Engineer: The target is a bacterial TIR domain-containing protein: MIPQEAFLSHSSKNREFVSHLANELRRHGVPVWYSETNILGAQQWHDEIGKALRRCDWFIIVLSPDAVDSMWVKRELIFTLQDQRFEDKILPILYQPCEYTKLSWVLPSFQIINFNDNFEEGCRDLLRVFGLGYIYI

The starting nanobody, numbered sequentially along its chain, is: EVQLVESGGGLVQAGGSLGLSCSASGLTFSTSIMGWYRQAPGKQREFVARIMSSGSTKYADTVKGRFTISRDNAKNTVYLQMNSLKPEDTAVYYCSSLSLDFDDYWGQGTLVTVSS

This is the structural model for those sequences.
Amino acid sequence: MIPQEAFLSHSSKNREFVSHLANELRRHGVPVWYSETNILGAQQWHDEIGKALRRCDWFIIVLSPDAVDSMWVKRELIFTLQDQRFEDKILPILYQPCEYTKLSWVLPSFQIINFNDNFEEGCRDLLRVFGLGYIYI
Amino acid sequence: EVQLVESGGGLVQAGGSLGLSCSASGLTFSTSIMGWYRQAPGKQREFVARIMSSGSTKYADTVKGRFTISRDNAKNTVYLQMNSLKPEDTAVYYCSSLSLDFDDYWGQGTLVTVSS
């Protein structure tokens, strides 16, 4: 089922990867949103991230050592874990090896999509969740 | 203060059944995600089961079909029914919660020993 809009939760230090992933998802007709600015405080989080999370219907979390250390990634994850709109619509993807259970003990209960070894295979596996095939260029 | 108190652990023969309970206090139970982890001697703590506030459940592959997680919001209690127990199920079982205040909470654990 194709998302109305998917929220890409990530560490700002992984933005190059997220930009590449977003372009691939958009090329396949998957609307995505991610913050292009660094969030420095709670008010800015509410004004930008909170509005996007209320609009989106899918949540993709980019797992990396930097994401594990991000209070904003953790806040975004916890919000979606407790929001029924995202039930069965939370997709963890593994960008880099990390101790992601430090973000939440709930994460091992999900099927985690591996982007660590091969980006194109990660995209194929992610797109299959939406019922889409990967289009090679 | 959040407290999670497990009970129901004990010694049981292989093939037997055991029910665990976890009573929660100091949190809003009805909106919390509740779960069970276990730790066998000399091993890392591992995921067993979790139940969302909606009642949606997930299980580790090693226990699927044998264990059932449930909750009673009126009693602030989460349960783990363990059937067809095996010696490899021997572990300390920990209750866990995730509440709206963004903190993870853990109980002290209850020991389950499955004899062959």

Analyst: All structures and binding outcomes here are computed rather than measured.

Engineer: The first candidate is F102G, in CDR3, where the phenylalanine rests against the target's I78. What does removing the ring do?

Analyst: It brings a large predicted gain and becomes the running best. Glycine only grazes target K74 and I78, and binder I33 loses contact with target L81. The contacts don't explain the gain, though glycine may let the loop settle in a way a side chain hinders.

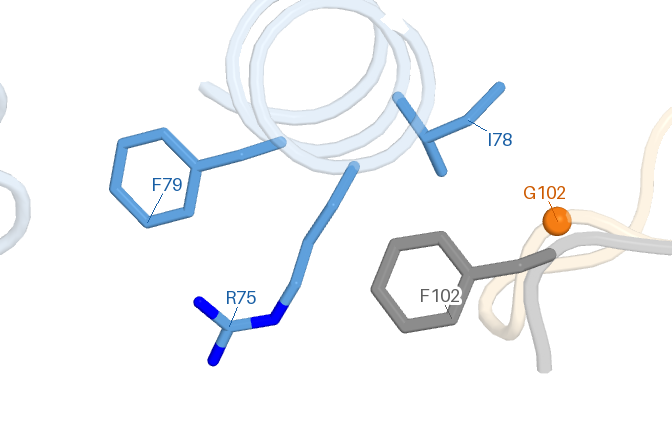
F102G near target R75, I78 and F79, with the old side chain gray, the new residue orange and target residues blue. The close-ups each come from a single predicted structure, whose polar contacts are dashed; a bond that most other predictions lack is treated as absent in the text.

Engineer: Next come I33V and G102R together. I33, in CDR1, packs against target W105, and G102 hardly reaches the target.

Analyst: The modelled interaction gets much weaker, so both are dropped. Valine still meets W105, arginine finds no stable partner, and the binder's framework F47 comes away from target P108. A positive charge near target K74 could be unwelcome, but the two mutations' effects can't be separated.

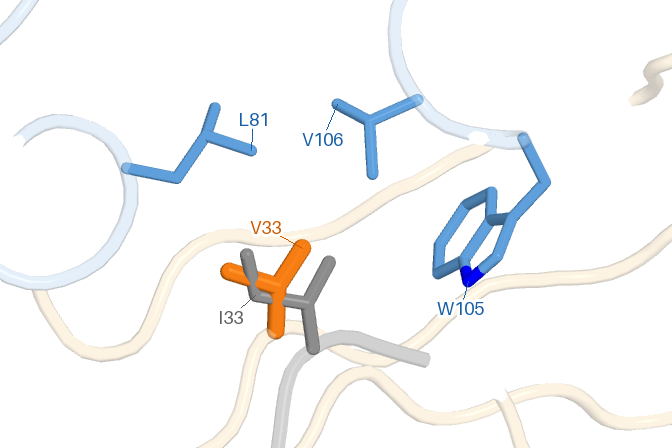
I33V with target L81, W105 and V106.

Engineer: What about L98F? That CDR3 leucine lies against target I78 and W105.

Analyst: That is a predicted loss, and leucine stays. The ring keeps those partners and adds target L81, S104 and V106, while binder F47 again leaves target P108. Perhaps the extra bulk shifts the nanobody, improving the fit locally at a cost elsewhere.

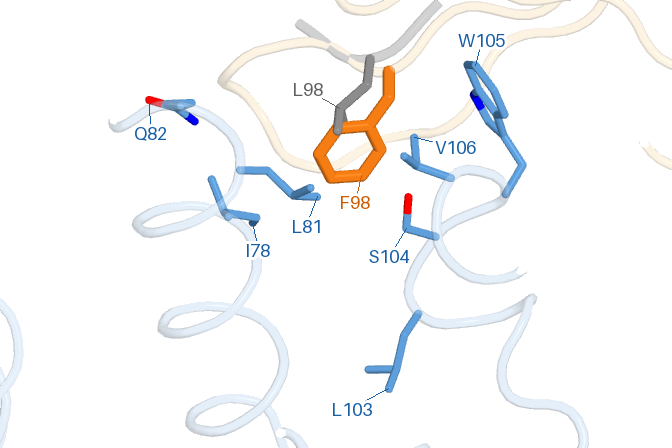
L98F among target I78, L81, S104, W105 and V106.

Engineer: Now R50M with K58R, both in CDR2. R50 packs on target W105 and S109 and hydrogen-bonds to S109. K58 just brushes target D88 and S109.

Analyst: The predicted loss is large, and neither is kept. R58 forms a salt bridge with target D88, bonds to the backbone of S109 and lies against F110. M50 packs on target W105, V106 and S109 but lacks arginine's hydrogen bond, and binder S54 loses its bond to target E87. Those missing bonds may outweigh the additions, though neither mutation is tested alone.

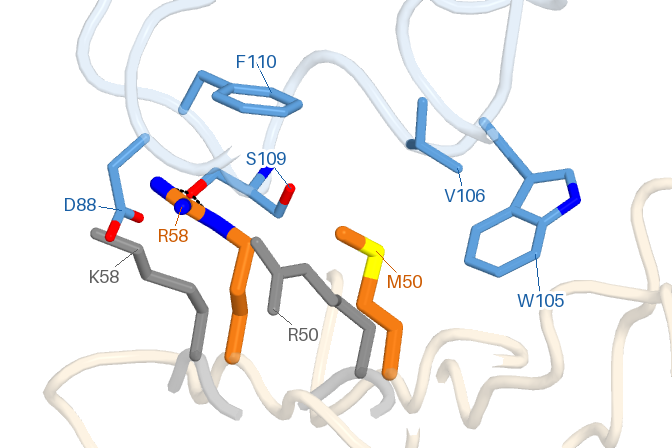
R50M and K58R with target D88, W105, V106, S109 and F110.

Engineer: Staying in CDR2, S54F replaces the serine that hydrogen-bonds to target E87. How does it fare?

Analyst: The modelled interaction gets stronger, making this the running best. The ring lies against target Q84 and E87, whose side chains offer hydrocarbon stems despite their polar tips. Binder T31 and S53 gain hydrogen bonds to target Q82, and binder I33 regains target L81. The ring probably helps seat this whole edge of the interface.

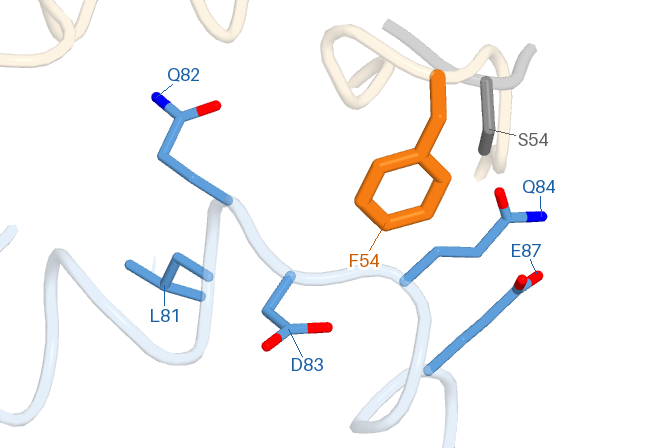
S54F beside target L81, Q82, D83, Q84 and E87.

Engineer: And F54V, putting a smaller hydrophobic side chain where the ring meets target Q84 and E87?

Analyst: Phenylalanine stays, because valine gives a predicted loss. It reaches only Q84, and the binder's new links to target Q82 and L81 disappear. Being hydrophobic seems insufficient here without the ring's reach or shape.

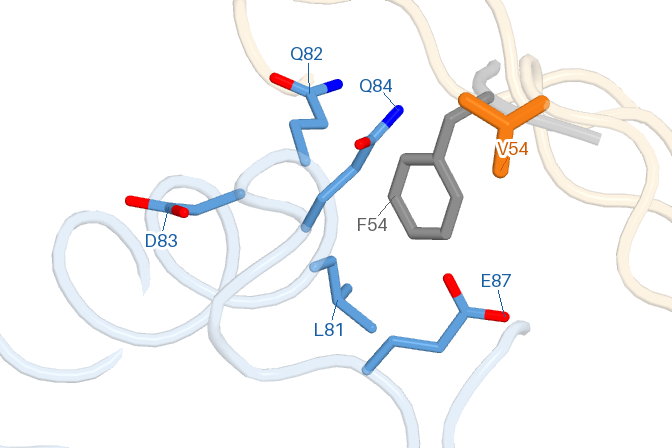
F54V beside target L81, Q82, D83, Q84 and E87.

Engineer: The next candidate pairs F54L with L100F. F54 covers target Q84 and E87, and L100, in CDR3, leans on target Q82.

Analyst: Together they make the modelled interaction much weaker and are discarded. L54 still touches both partners, but F100 scarcely meets Q82. Binder S56 gains hydrogen bonds to target E87 and D88, while binder T31 and S53 lose theirs to Q82 and binder K58 loses a salt bridge to D88. The loosened hold around Q82 is a plausible cause, and either mutation could contribute.

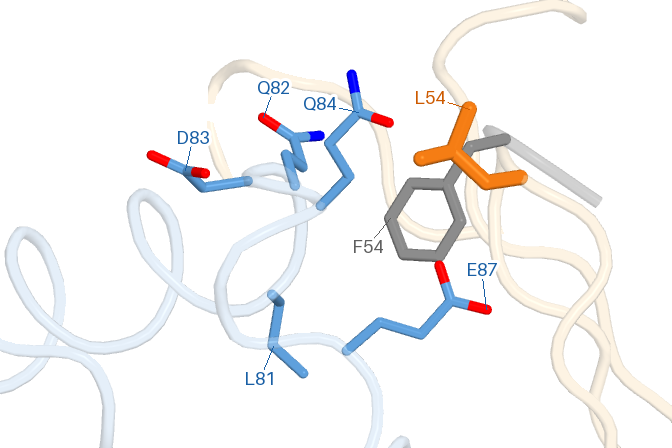
F54L beside target L81, Q82, D83, Q84 and E87.

Engineer: How about T31D with G102L? In the running best, T31 in CDR1 hydrogen-bonds through its backbone to target Q82, and G102 does likewise to target K74.

Analyst: The pair shows a predicted loss and isn't carried forward. Both backbone bonds survive, and leucine adds packing on target R75 and I78, so the contacts offer no explanation. Losing glycine's flexibility could matter, as could the aspartate's charge.

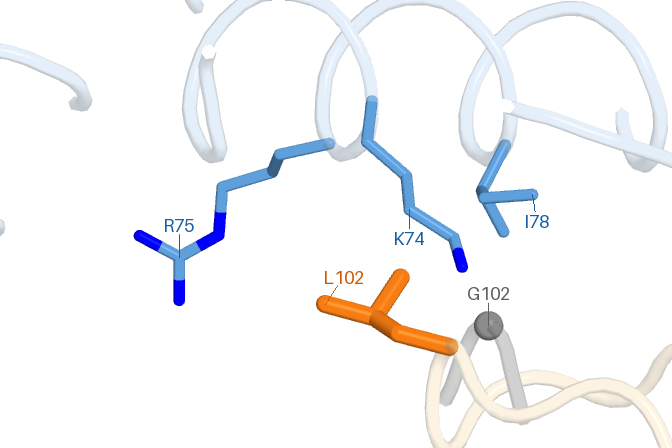
G102L with target K74, R75 and I78.

Engineer: Then G102Q alone, a neutral polar residue replacing the glycine whose backbone bonds to target K74?

Analyst: The modelled interaction gets weaker, so glycine remains. Glutamine makes no lasting contact, the K74 bond is gone, and binder S53 lets go of target Q82. With no second mutation involved, this strengthens the idea that the loop fits best without a side chain here.

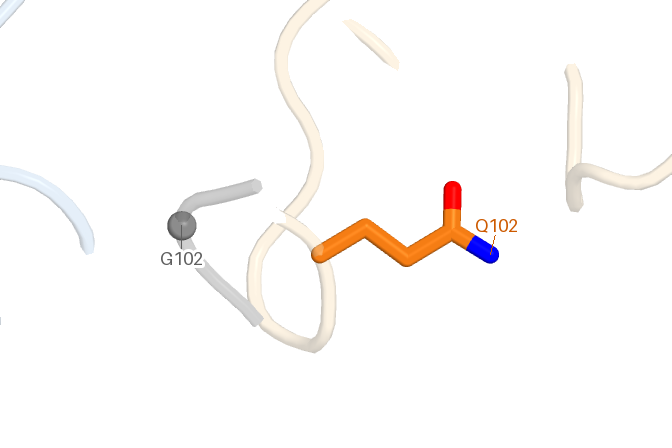
G102Q, with the old binder laid onto the new pose and no target residue close enough to be drawn.

Engineer: L100Q and D104E come together in CDR3. L100 rests on target Q82, and the binder's D104 on target W105.

Analyst: They produce a predicted gain, and both join the running best. Q100 still packs on Q82. Binder E104 now lies against target S104 as well as W105, hydrogen-bonding to S104 and to the backbone of W105. Glutamate's extra carbon plausibly brings its acid group within reach, but the credit belongs to the pair, since Q100 may also suit its polar neighbour.

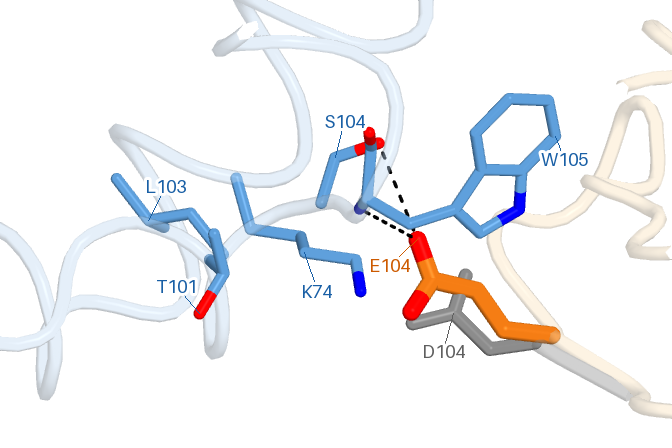
D104E with target K74, T101, L103, S104 and W105.

Engineer: What happens with S96M, at the base of CDR3, where serine touches target W105?

Analyst: The prediction is essentially unchanged, and serine is retained. Methionine also packs on target W105, while the binder's framework W106 loses contact with it. One contact may simply substitute for another.

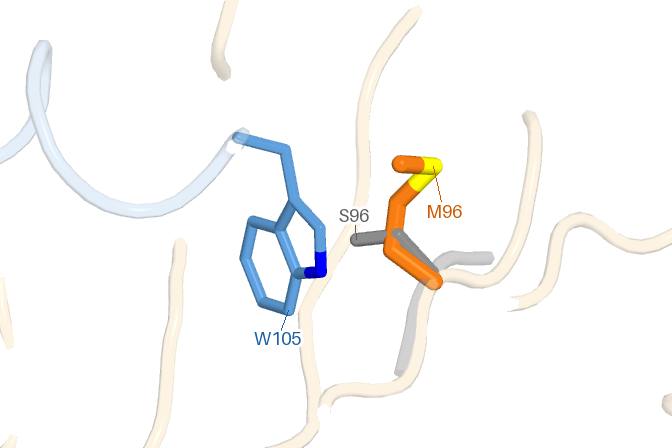
S96M beside target W105.

Engineer: Next is L98I. The leucine now sits against target I78, W105 and V106.

Analyst: The modelled interaction holds about level, so leucine stays. Isoleucine keeps W105 and V106 but misses I78. Meanwhile binder R50 reaches target V106, and binder E104 forms a salt bridge with target K74. Set beside the phenylalanine result, this suggests that the site prefers a medium aliphatic side chain and is flexible about its branching.

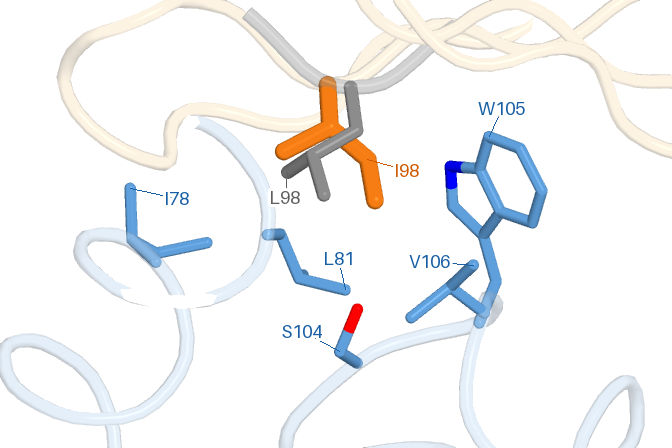
L98I among target I78, L81, S104, W105 and V106.

Engineer: And its CDR3 neighbour, S99R? The serine makes only glancing contact with target I78 and Q82.

Analyst: There is no clear predicted gain or loss, and the running best stands. Arginine merely skims Q82, so its length and charge seem to find little to engage.

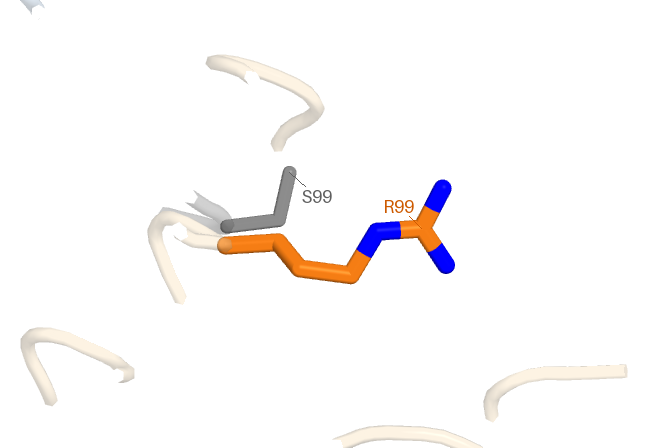
S99R, with no target residue close enough to be drawn.

Engineer: G102D puts a negative charge where the glycine backbone bonds to target K74. What follows?

Analyst: A predicted loss, which leaves glycine in place. Aspartate packs on target I78 and forms no salt bridge with K74, and the backbone bond is lost. Binder L98 also leaves target V106, and binder E104 stops packing on target S104. Aromatic, aliphatic, polar and charged residues here all appear in candidates that trail glycine, which points to loop shape more than side-chain chemistry.

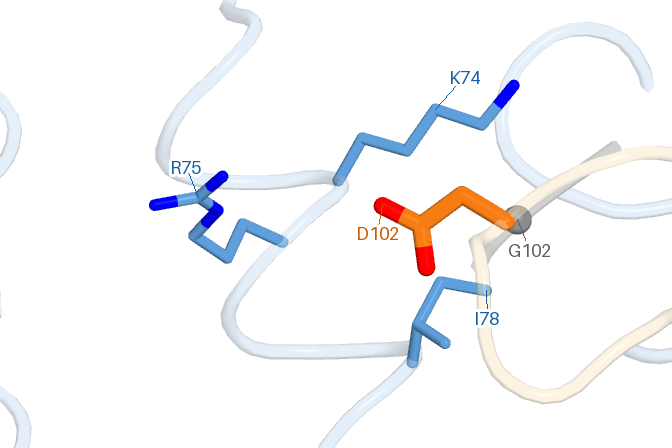
G102D with target K74, R75 and I78.

Engineer: What about S96Y, placing an aromatic ring where serine meets target W105?

Analyst: The modelled interaction stays much the same, and the mutation isn't adopted. Tyrosine packs on W105 and hydrogen-bonds to the backbone of target V106, while binder R45 reaches W105 and binder M52 reaches target L81. However, binder I33 and R50 come off W105, and binder S53 loses its bond to target Q82. As with methionine, added bulk seems only to redistribute contacts.

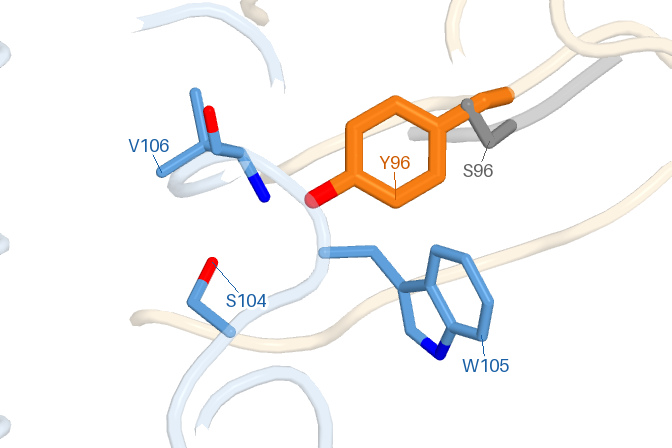
S96Y with target S104, W105 and V106.

Engineer: Now M34I, in CDR1, where methionine is only marginally in touch with target W105.

Analyst: It is neutral in the prediction, so methionine stays. Isoleucine is just as peripheral, although binder M52 picks up target L81. This position usually points into a nanobody's core, which may explain the lack of effect.

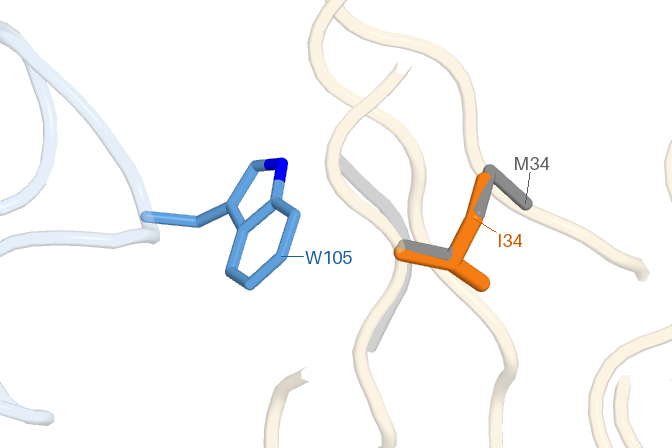
M34I near target W105.

Engineer: Which design is best overall?

Analyst: The one carrying S54F, L100Q, F102G and D104E. It shows a large predicted gain over the start, and its interface is modelled with confidence. Its sequence is: EVQLVESGGGLVQAGGSLGLSCSASGLTFSTSIMGWYRQAPGKQREFVARIMSFGSTKYADTVKGRFTISRDNAKNTVYLQMNSLKPEDTAVYYCSSLSQDGDEYWGQGTLVTVSS

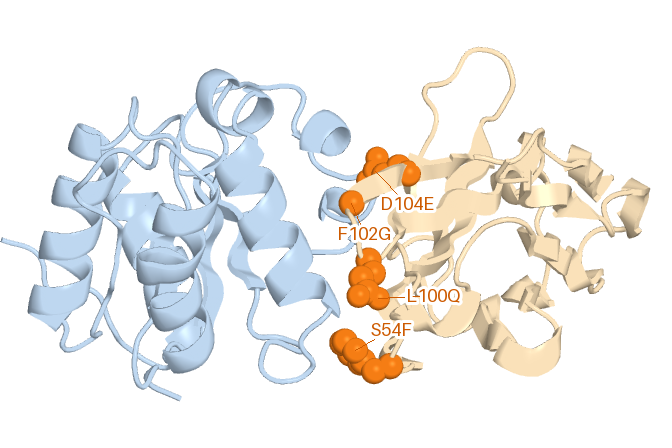
The whole final complex, with the target pale blue, the binder pale orange and side chains that differ from the start as orange spheres.

Engineer: So what does this target want from a binder?

Analyst: The predictions favor a close fit around target W105. Binder I33, Y37, R50, S96, L98, E104 and W106 pack against it, and Y37, E104 and the backbone of S97 add hydrogen bonds. Position 98 suits leucine or isoleucine. Nearby, binder F47 covers target P108 and S109, and binder R50 hydrogen-bonds to S109.

Along the target's polar edge, they favor phenylalanine at binder position 54, against Q84 and E87. It is accompanied by hydrogen bonds from binder T31 and S53 to target Q82, and a salt bridge from binder K58 to target D88. In CDR3, they favor glycine at 102, and glutamine at 100 together with a glutamate at 104 that reaches target S104.

The changes to avoid are a side chain at 102, phenylalanine at 98 and shrinking the ring at 54, with more tentative warnings against replacing R50 or enlarging residue 100, which are seen only in pairs. The substitutions tried at 34, 96 and 99 make little predicted difference. Extra contacts alone are a poor guide on this target, since several candidates add them and still have a weaker modelled interaction.